Designing a minibinder against a Streptococcaceae PLD domain protein

The target is a restriction endonuclease PLD domain-containing protein from Streptococcaceae, or possibly one domain of it.

Target sequence: MLIGGNMLYYEGLEEVIFSKHELLSEEPDELVVISGFLGPAPVERLNELSDMKITVIGGMYPRGLDARLWSSLERISKESNHIDILFTNCEIHSKIYIWKKQGKTLGALIGSANFSSNGLRTDYRESLADATRDTFAPLNTYYKFVLDKKNLKSPI

Starting binder sequence: DIAAALKEFRQSGESSSGRRARRKEFVRDMMKPLRAYASKNGKKQSISALVDDLVSELISEAGLSDDDEARRFRVLLRMMFSQVYSDQ

This is the structural model for those sequences.
């Protein structure tokens, strides 16, 4: 009989993401959000997480993004001192959420859910899974790779 | 114990910030009983099977009839169990 396994989430994904920091073994000081698409509502909600430095990376906007979305994201980033919003210069479809403390990964979620209302609020349509500890170092390597590809793109 | 704490949390009529504070307290108070439960049962079954059964029972015993509230607690309990097993 097999015992254990990674927890899979397929409902309440927004609650999972915004509650994860409360459940980790240590208090995280950093959150990294890698998502293909971004929605302004969950990005604005990151202001509830003021104890962490937050980096949000949109991967599906190398040719620019809608002006209304851009204006919303720019305002959120400007009004916050702890949220940075970045965009990649090639298409990245990953959906990865990483909590860190002093550079060490405490936990991560990997799955299909974009950081948007549609991705997070449609139960049984998307899923996220807890990453295993043996993937923490590869995840950090991937995150640094994604940052090397970032450029701001504007649909204007 | 777990069901009683869930019922107490549900009866709070607090603001959004009050609910966040109560959730933090609930998580803190529940981790120890959940570790005890997992230690007794988790080595013989998959975590998902144990969580689904226990969560369904707790929701029923606590009398949670609001689908949104029950959903939120189901999700929270799954996260707490995940952390419990990760810590082992």
């Amino acid at each position: 009989m097999l015992i254990g396994g990674n927890m899979l989430y397929y409902e309440g994904l927004e609650e999972v993401i915004f509650s994860k920091h409360e459940l980790l073994s240590e208090e995280p000081d950093e959150l990294v959000v890698i998502s293909g698409f971004l929605g302004p509502a969950p990005v604005e909600r990151l202001n509830e997480l003021s104890d962490m430095k937050i980096t949000v990376i949109g991967g599906m906007y190398p040719r620019g993004l809608d002006a209304r979305l851009w204006s919303s994201l720019e305002r959120i980033s400007k009004e916050s001192n702890h949220i940075d919003i970045l965009f990649t210069n090639c298409e990245i479809h990953s959906k990865i959420y990483i909590w860190k403390k002093q550079g060490k990964t405490l936990g991560a979620l990997i799955g299909s859910a974009n950081f948007s209302s549609n991705g997070l609020r449609t139960d049984y349509r998307e899923s996220l899974a807890d990453a295993t500890r043996d993937t923490f170092a590869p995840l950090n390597t991937y995150y640094k790779f994604v940052l090397d590809k970032k450029n701001l793109k504007s649909p204007i | 114990d777990i069901a009683a704490a869930l019922k107490e949390f549900r009866q709070s009529g607090e603001s959004s910030s009050g609910r966040r504070a109560r959730r933090k307290e609930f998580v803190r108070d529940m981790m120890k009983p959940l570790r005890a439960y997992a230690s007794k049962n988790g080595k013989k079954q998959s975590i998902s099977a144990l969580v689904d059964d226990l969560v369904s029972e707790l929701i029923s015993e606590a009398g949670l009839s609001d689908d949104d509230e029950a959903r939120r607690f189901r999700v929270l309990l799954r996260m707490m169990f995940s952390q419990v097993y990760s810590d082992q």

Every structure and binding outcome here comes from computation, not from experiment.

The starting binder is our first template, the design that each candidate modifies and is compared with. Binder Leu50, in helix 3, has no lasting contact with the target. What does Leu50Ile do?

Result: The candidate is predicted to bind worse, and its placement on the target is uncertain. Contacts do not explain this, though isoleucine, branched close to the backbone, may suit the helix less well.

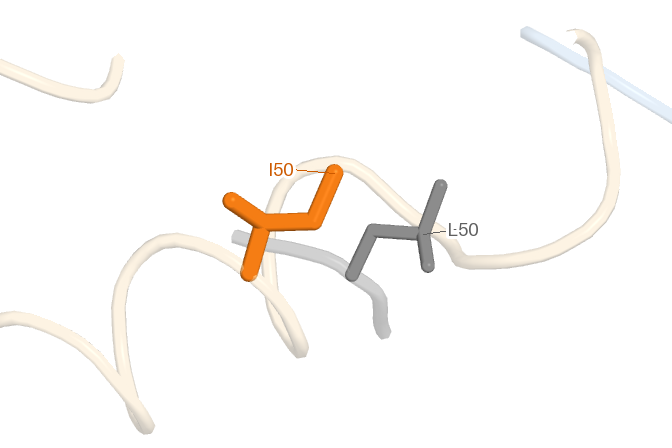
Leu50Ile overlaid on the template's pose, with the old side chain gray, the new one orange and no target residue (otherwise blue) near enough to draw. The close-ups each come from a single predicted structure, whose polar contacts are dashed; a bond that most other predictions lack is treated as absent in the text.

In binder helix 4, Met79 nestles among target Tyr9, Val16, Ser19, Lys20 and Leu23, while Ser86 makes a backbone hydrogen bond with target Arg133. How does Met79Phe fare alongside Ser86Ala?

Result: The pair is expected to reduce affinity greatly, and no reliable complex emerges. A rigid ring may not fit where flexible methionine does, but Ser86Ala could share the blame.

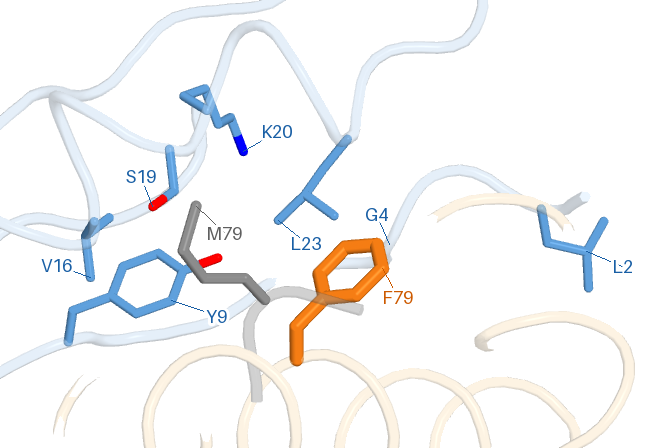
Met79Phe with target Tyr9, Val16, Ser19, Lys20 and Leu23.

Further along that helix, Gln83 rests against target Leu23 and Leu24, and Asp87 forms a salt bridge with target Arg133. What follows from Gln83Ile and Asp87Asn?

Result: This candidate comes out behind in the prediction, with its binding position unresolved. Neutral asparagine cannot keep the salt bridge, which is one plausible cost.

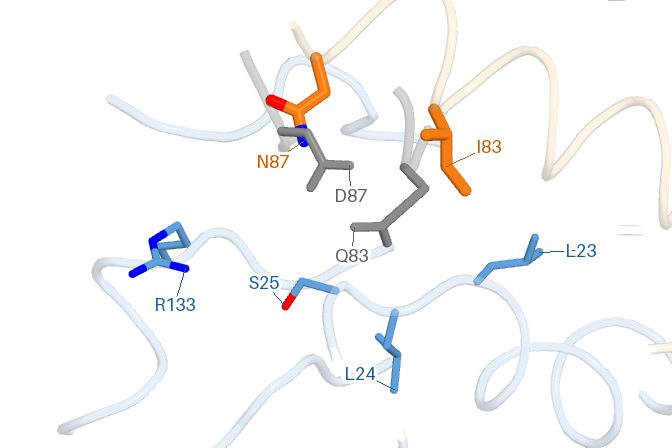
Gln83Ile and Asp87Asn with target Leu23, Leu24, Ser25 and Arg133.

Binder Lys43, in a loop, only grazes target Ile3. What if Lys43Asn accompanies Gln83Leu, beside the same two target leucines?

Result: Binding is predicted to be worse, and the pose is doubtful. Leucine next to leucines sounds natural, but the site may be exposed enough to favor a polar tip. The loop mutation may also matter.

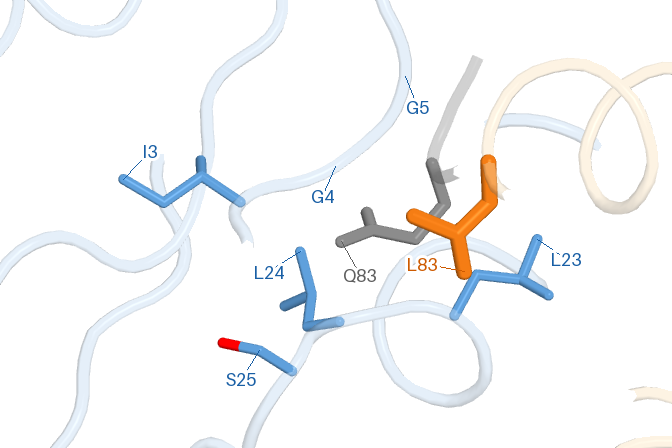
Gln83Leu with target Leu23, Leu24 and Ser25.

Binder Val27, in helix 2, touches target Leu23, Lys44 brushes target Ile3, and Ser48 has no regular partner. Binder Ser82 lies against target Met7 and hydrogen bonds to target Asp130. What do Val27Ile, Lys44Arg, Ser48Ala and Ser82Asp do together?

Result: They are expected to reduce affinity, and the new contacts cannot be read reliably. Ser82Asp is a suspect, since it would replace a hydrogen bond donor with a negative charge facing another negative charge.

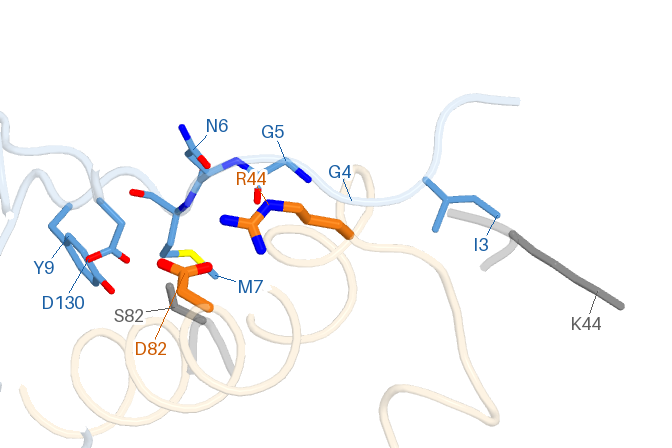
Ser82Asp and Lys44Arg overlaid on the template's pose, with target Ile3, Met7, Tyr9 and Asp130.

Now take Ser46Trp, Ile47Thr, Arg71Tyr and Met79Trp. Binder Ser46 has no stable contact, Ile47 skims target Gly4, Gly5 and Met7, Arg71 forms salt bridges with target Glu15 and Asp123, and Met79 occupies the pocket by target Val16. How does this set compare?

Result: It falls far behind in the prediction and finds no convincing pose. A second aromatic at position 79 suggests crowding, although neither has been tried alone.

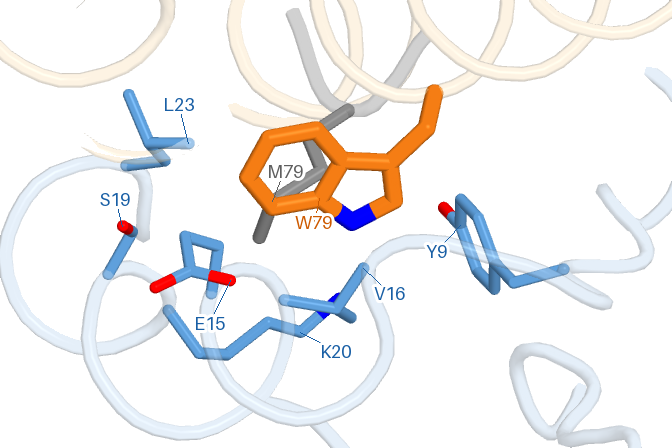
Met79Trp with target Tyr9, Val16, Ser19, Lys20 and Leu23.

Arg74, in binder helix 4, pairs with target Glu11. What happens when Arg74Tyr joins Lys43Gly, in the loop near target Ile3?

Result: The candidate is predicted to bind worse, with no dependable placement. Tyrosine lacks the charge that complements glutamate, and glycine may loosen the loop.

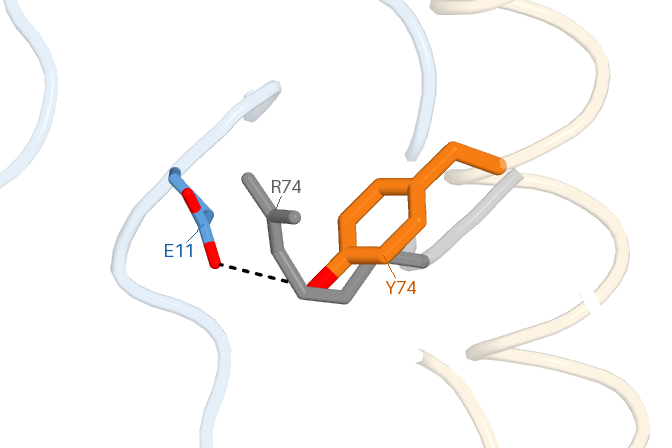
Arg74Tyr with target Glu11.

Binder Arg78 leans on target Met7, while Phe81 has no consistent contact. Lys44 sits near target Ile3, and Ser86 bonds to target Arg133. What comes of Lys44Met, Arg78Tyr, Phe81Leu and Ser86Thr?

Result: Reduced affinity is expected, and the arrangement of the complex is unclear. Tyrosine may lack arginine's flexible reach, but no single mutation can be blamed.

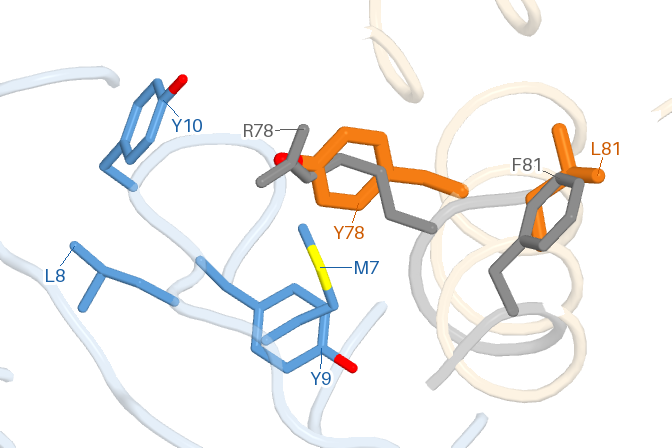
Arg78Tyr and Phe81Leu with target Met7, Leu8, Tyr9 and Tyr10.

In binder helix 2, Arg23 hydrogen bonds to target Ser19 and forms a salt bridge with target Glu22. What if Arg23His is combined with Lys43Phe and Lys44Ile near target Ile3, and Gln83Met beside target Leu23 and Leu24?

Result: Predicted binding is much worse, again without a trustworthy pose. Shorter, mostly neutral histidine probably cannot do arginine's job. Every hydrophobic replacement for Gln83 has also accompanied a predicted loss, though always with other mutations.

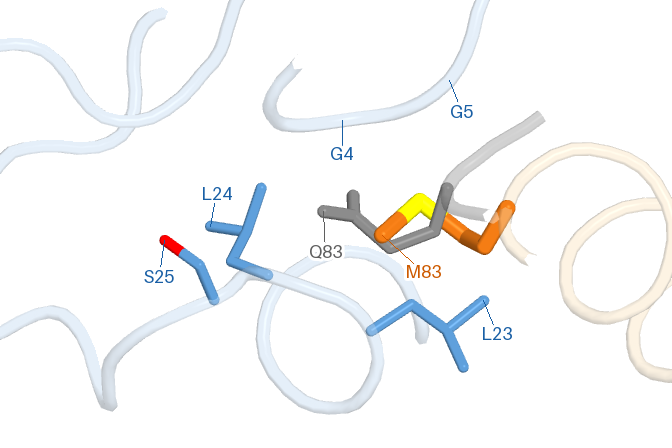
Gln83Met with target Leu23, Leu24 and Ser25.

Consider Phe9Tyr in helix 1, Val27Ile in helix 2, and Ser48Glu and Val55Ser in helix 3. Of these binder residues, only Val27 steadily touches the target, at Leu23. Where does this candidate land?

Result: It comes out ahead in the prediction and becomes the template. Binder Ile27 reaches target Glu22 as well as Leu23, Glu48 lightly touches target Met7 and Leu8, and Tyr9 and Ser55 make no steady contact. The larger isoleucine may improve packing, but it also appeared in a losing candidate, so the credit stays with the group.

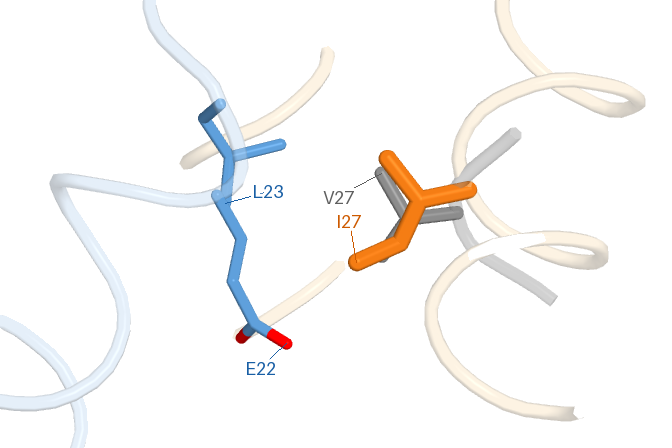
Val27Ile with target Glu22 and Leu23.

In this template, binder Arg71 still pairs with target Glu15 and Asp123, and Met79 still fills its pocket. What do Arg71Met and Met79Leu bring?

Result: The pair is expected to enhance affinity, and both mutations carry forward. Leu79 keeps methionine's partners. Met71 gives up the salt bridges and lies against target Gly12, while binder Val75 trades target Glu11 for Gly12, Glu15 and Val16. Helix 4 may sit more snugly, outweighing the lost charge pairs, though the two mutations cannot be separated.

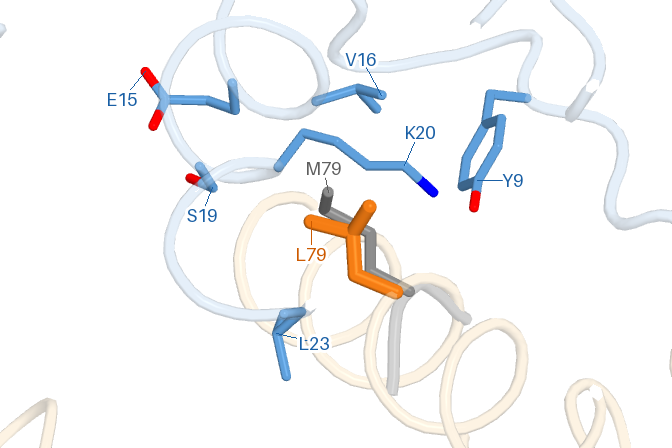
Met79Leu with target Tyr9, Val16, Ser19, Lys20 and Leu23.

Binder Leu79 now contacts target Tyr9, Val16, Ser19, Lys20 and Leu23. What does its isomer do, in Leu79Ile?

Result: This single mutation is predicted to make binding far worse. Ile79 loses target Ser19 and Lys20, and binder Arg78 loses a hydrogen bond to target Tyr10. The size is unchanged, so shape is the likely cause: methionine and leucine extend into the pocket, whereas isoleucine branches early and the aromatics are probably too bulky.

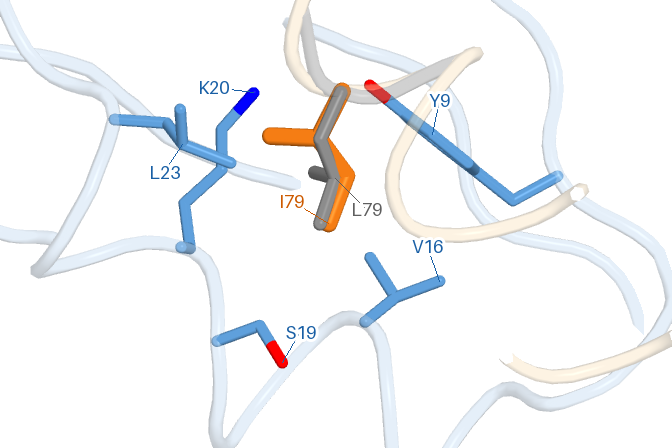
Leu79Ile with target Tyr9, Val16, Ser19, Lys20 and Leu23.

At the binder's C-terminus, Gln88 touches target Leu2. What is the effect of Gln88Ala?

Result: Predicted affinity is about the same, and the template keeps glutamine. Alanine still touches target Leu2, so the rest of the side chain apparently adds little.

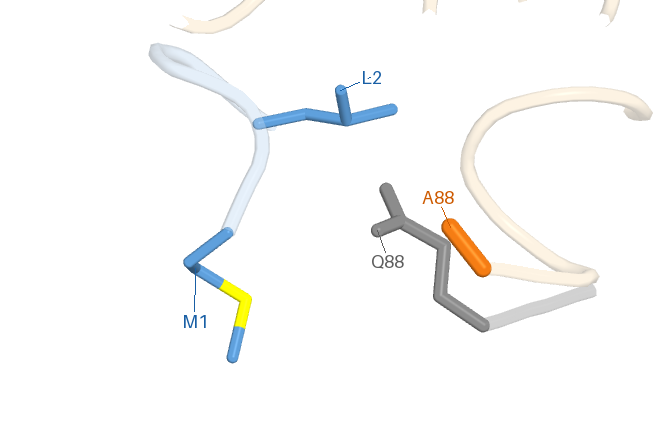
Gln88Ala with target Met1 and Leu2.

Asp52, in binder helix 3, makes only glancing contact with target Tyr10. How does Asp52Leu compare?

Result: The candidate is predicted to bind better and becomes the template. Leu52 itself still only skims that tyrosine, but binder Glu48 now packs against it, and binder Ile47 meets target Gly5. The benefit seems indirect: leucine favors helices more than aspartate does, and removing a negative charge one turn from Glu48 may help helix 3 settle.

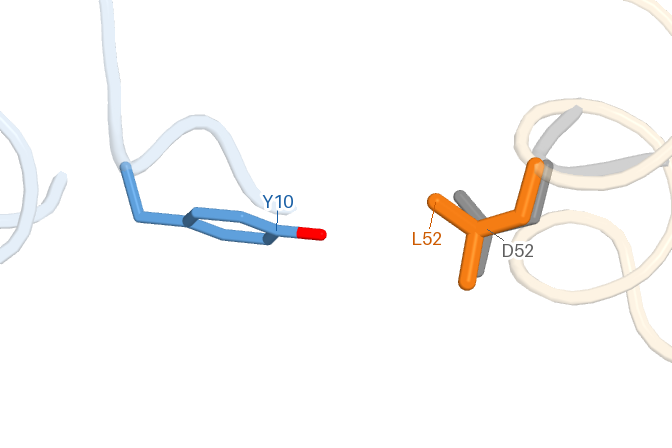
Asp52Leu with target Tyr10.

Binder Arg23 still engages target Ser19 and Glu22, while Ser46 now brushes target Ile3. What happens with Arg23His and Ser46Asp?

Result: The prediction puts this candidate far behind. His23 hydrogen bonds to target Glu22 but loses the salt bridge and the bond to Ser19, and Asp46 has no steady contact. Binder Gly42 and Arg78 lose hydrogen bonds to the backbone of target Ile3 and Leu8, respectively, and Ile47 leaves target Gly5. Both candidates with Arg23His fare badly, pointing to arginine's reach and charge, but Asp46 may be what disturbs the loop.

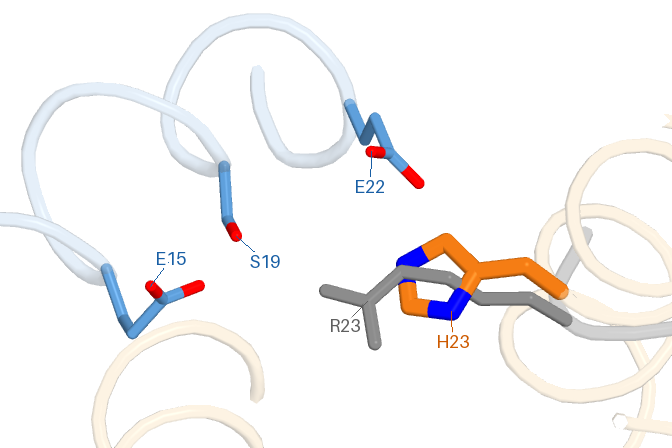
Arg23His with target Glu15, Ser19 and Glu22.

The best design carries Phe9Tyr, Val27Ile, Ser48Glu, Asp52Leu, Val55Ser, Arg71Met and Met79Leu. It is predicted to bind far better than the starting binder, with a confidently modelled interface.

Final binder sequence: DIAAALKEYRQSGESSSGRRARRKEFIRDMMKPLRAYASKNGKKQSIEALVLDLSSELISEAGLSDDDEAMRFRVLLRLMFSQVYSDQ

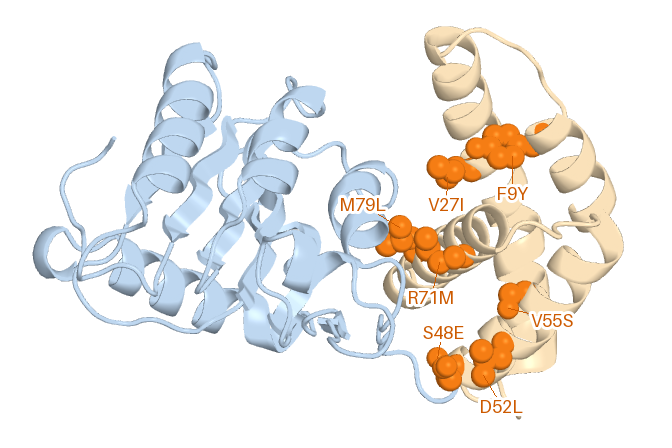
The final complex, with the target pale blue, the binder pale orange and the side chains that differ from the start as orange spheres.

So what does this target want? The predictions favor a binder whose helix 4 presents moderately sized hydrophobic side chains: Met71 by target Glu11 and Gly12, Val75 by target Gly12, Glu15 and Val16, and Leu79 between target Tyr9 and Leu23. Binder Ile27 adds packing against target Glu22 and Leu23.

Around this core they favor polar partners, though the evidence comes from combined mutations. Binder Arg23 serves target Ser19 and Glu22, Arg74 serves target Glu11, and Arg78 runs along target Met7 to Tyr10. Binder Ser82 bonds to target Tyr9 and Asp130, Ser86 bonds to target Arg133, and Gln83 covers target Leu23 and Leu24. Near the target's N-terminus, the binder's Gly42 backbone pairs with Ile3, while its Ile47 and Glu48 meet target Met7 and Tyr10, apparently helped by binder Leu52.

The predictions most clearly disfavor isoleucine at binder position 79, and more mildly at 50. Less certainly, they argue against aromatics at 79, histidine at 23, tyrosine at 74 or 78, an acid at 82 and hydrophobic replacements at 83.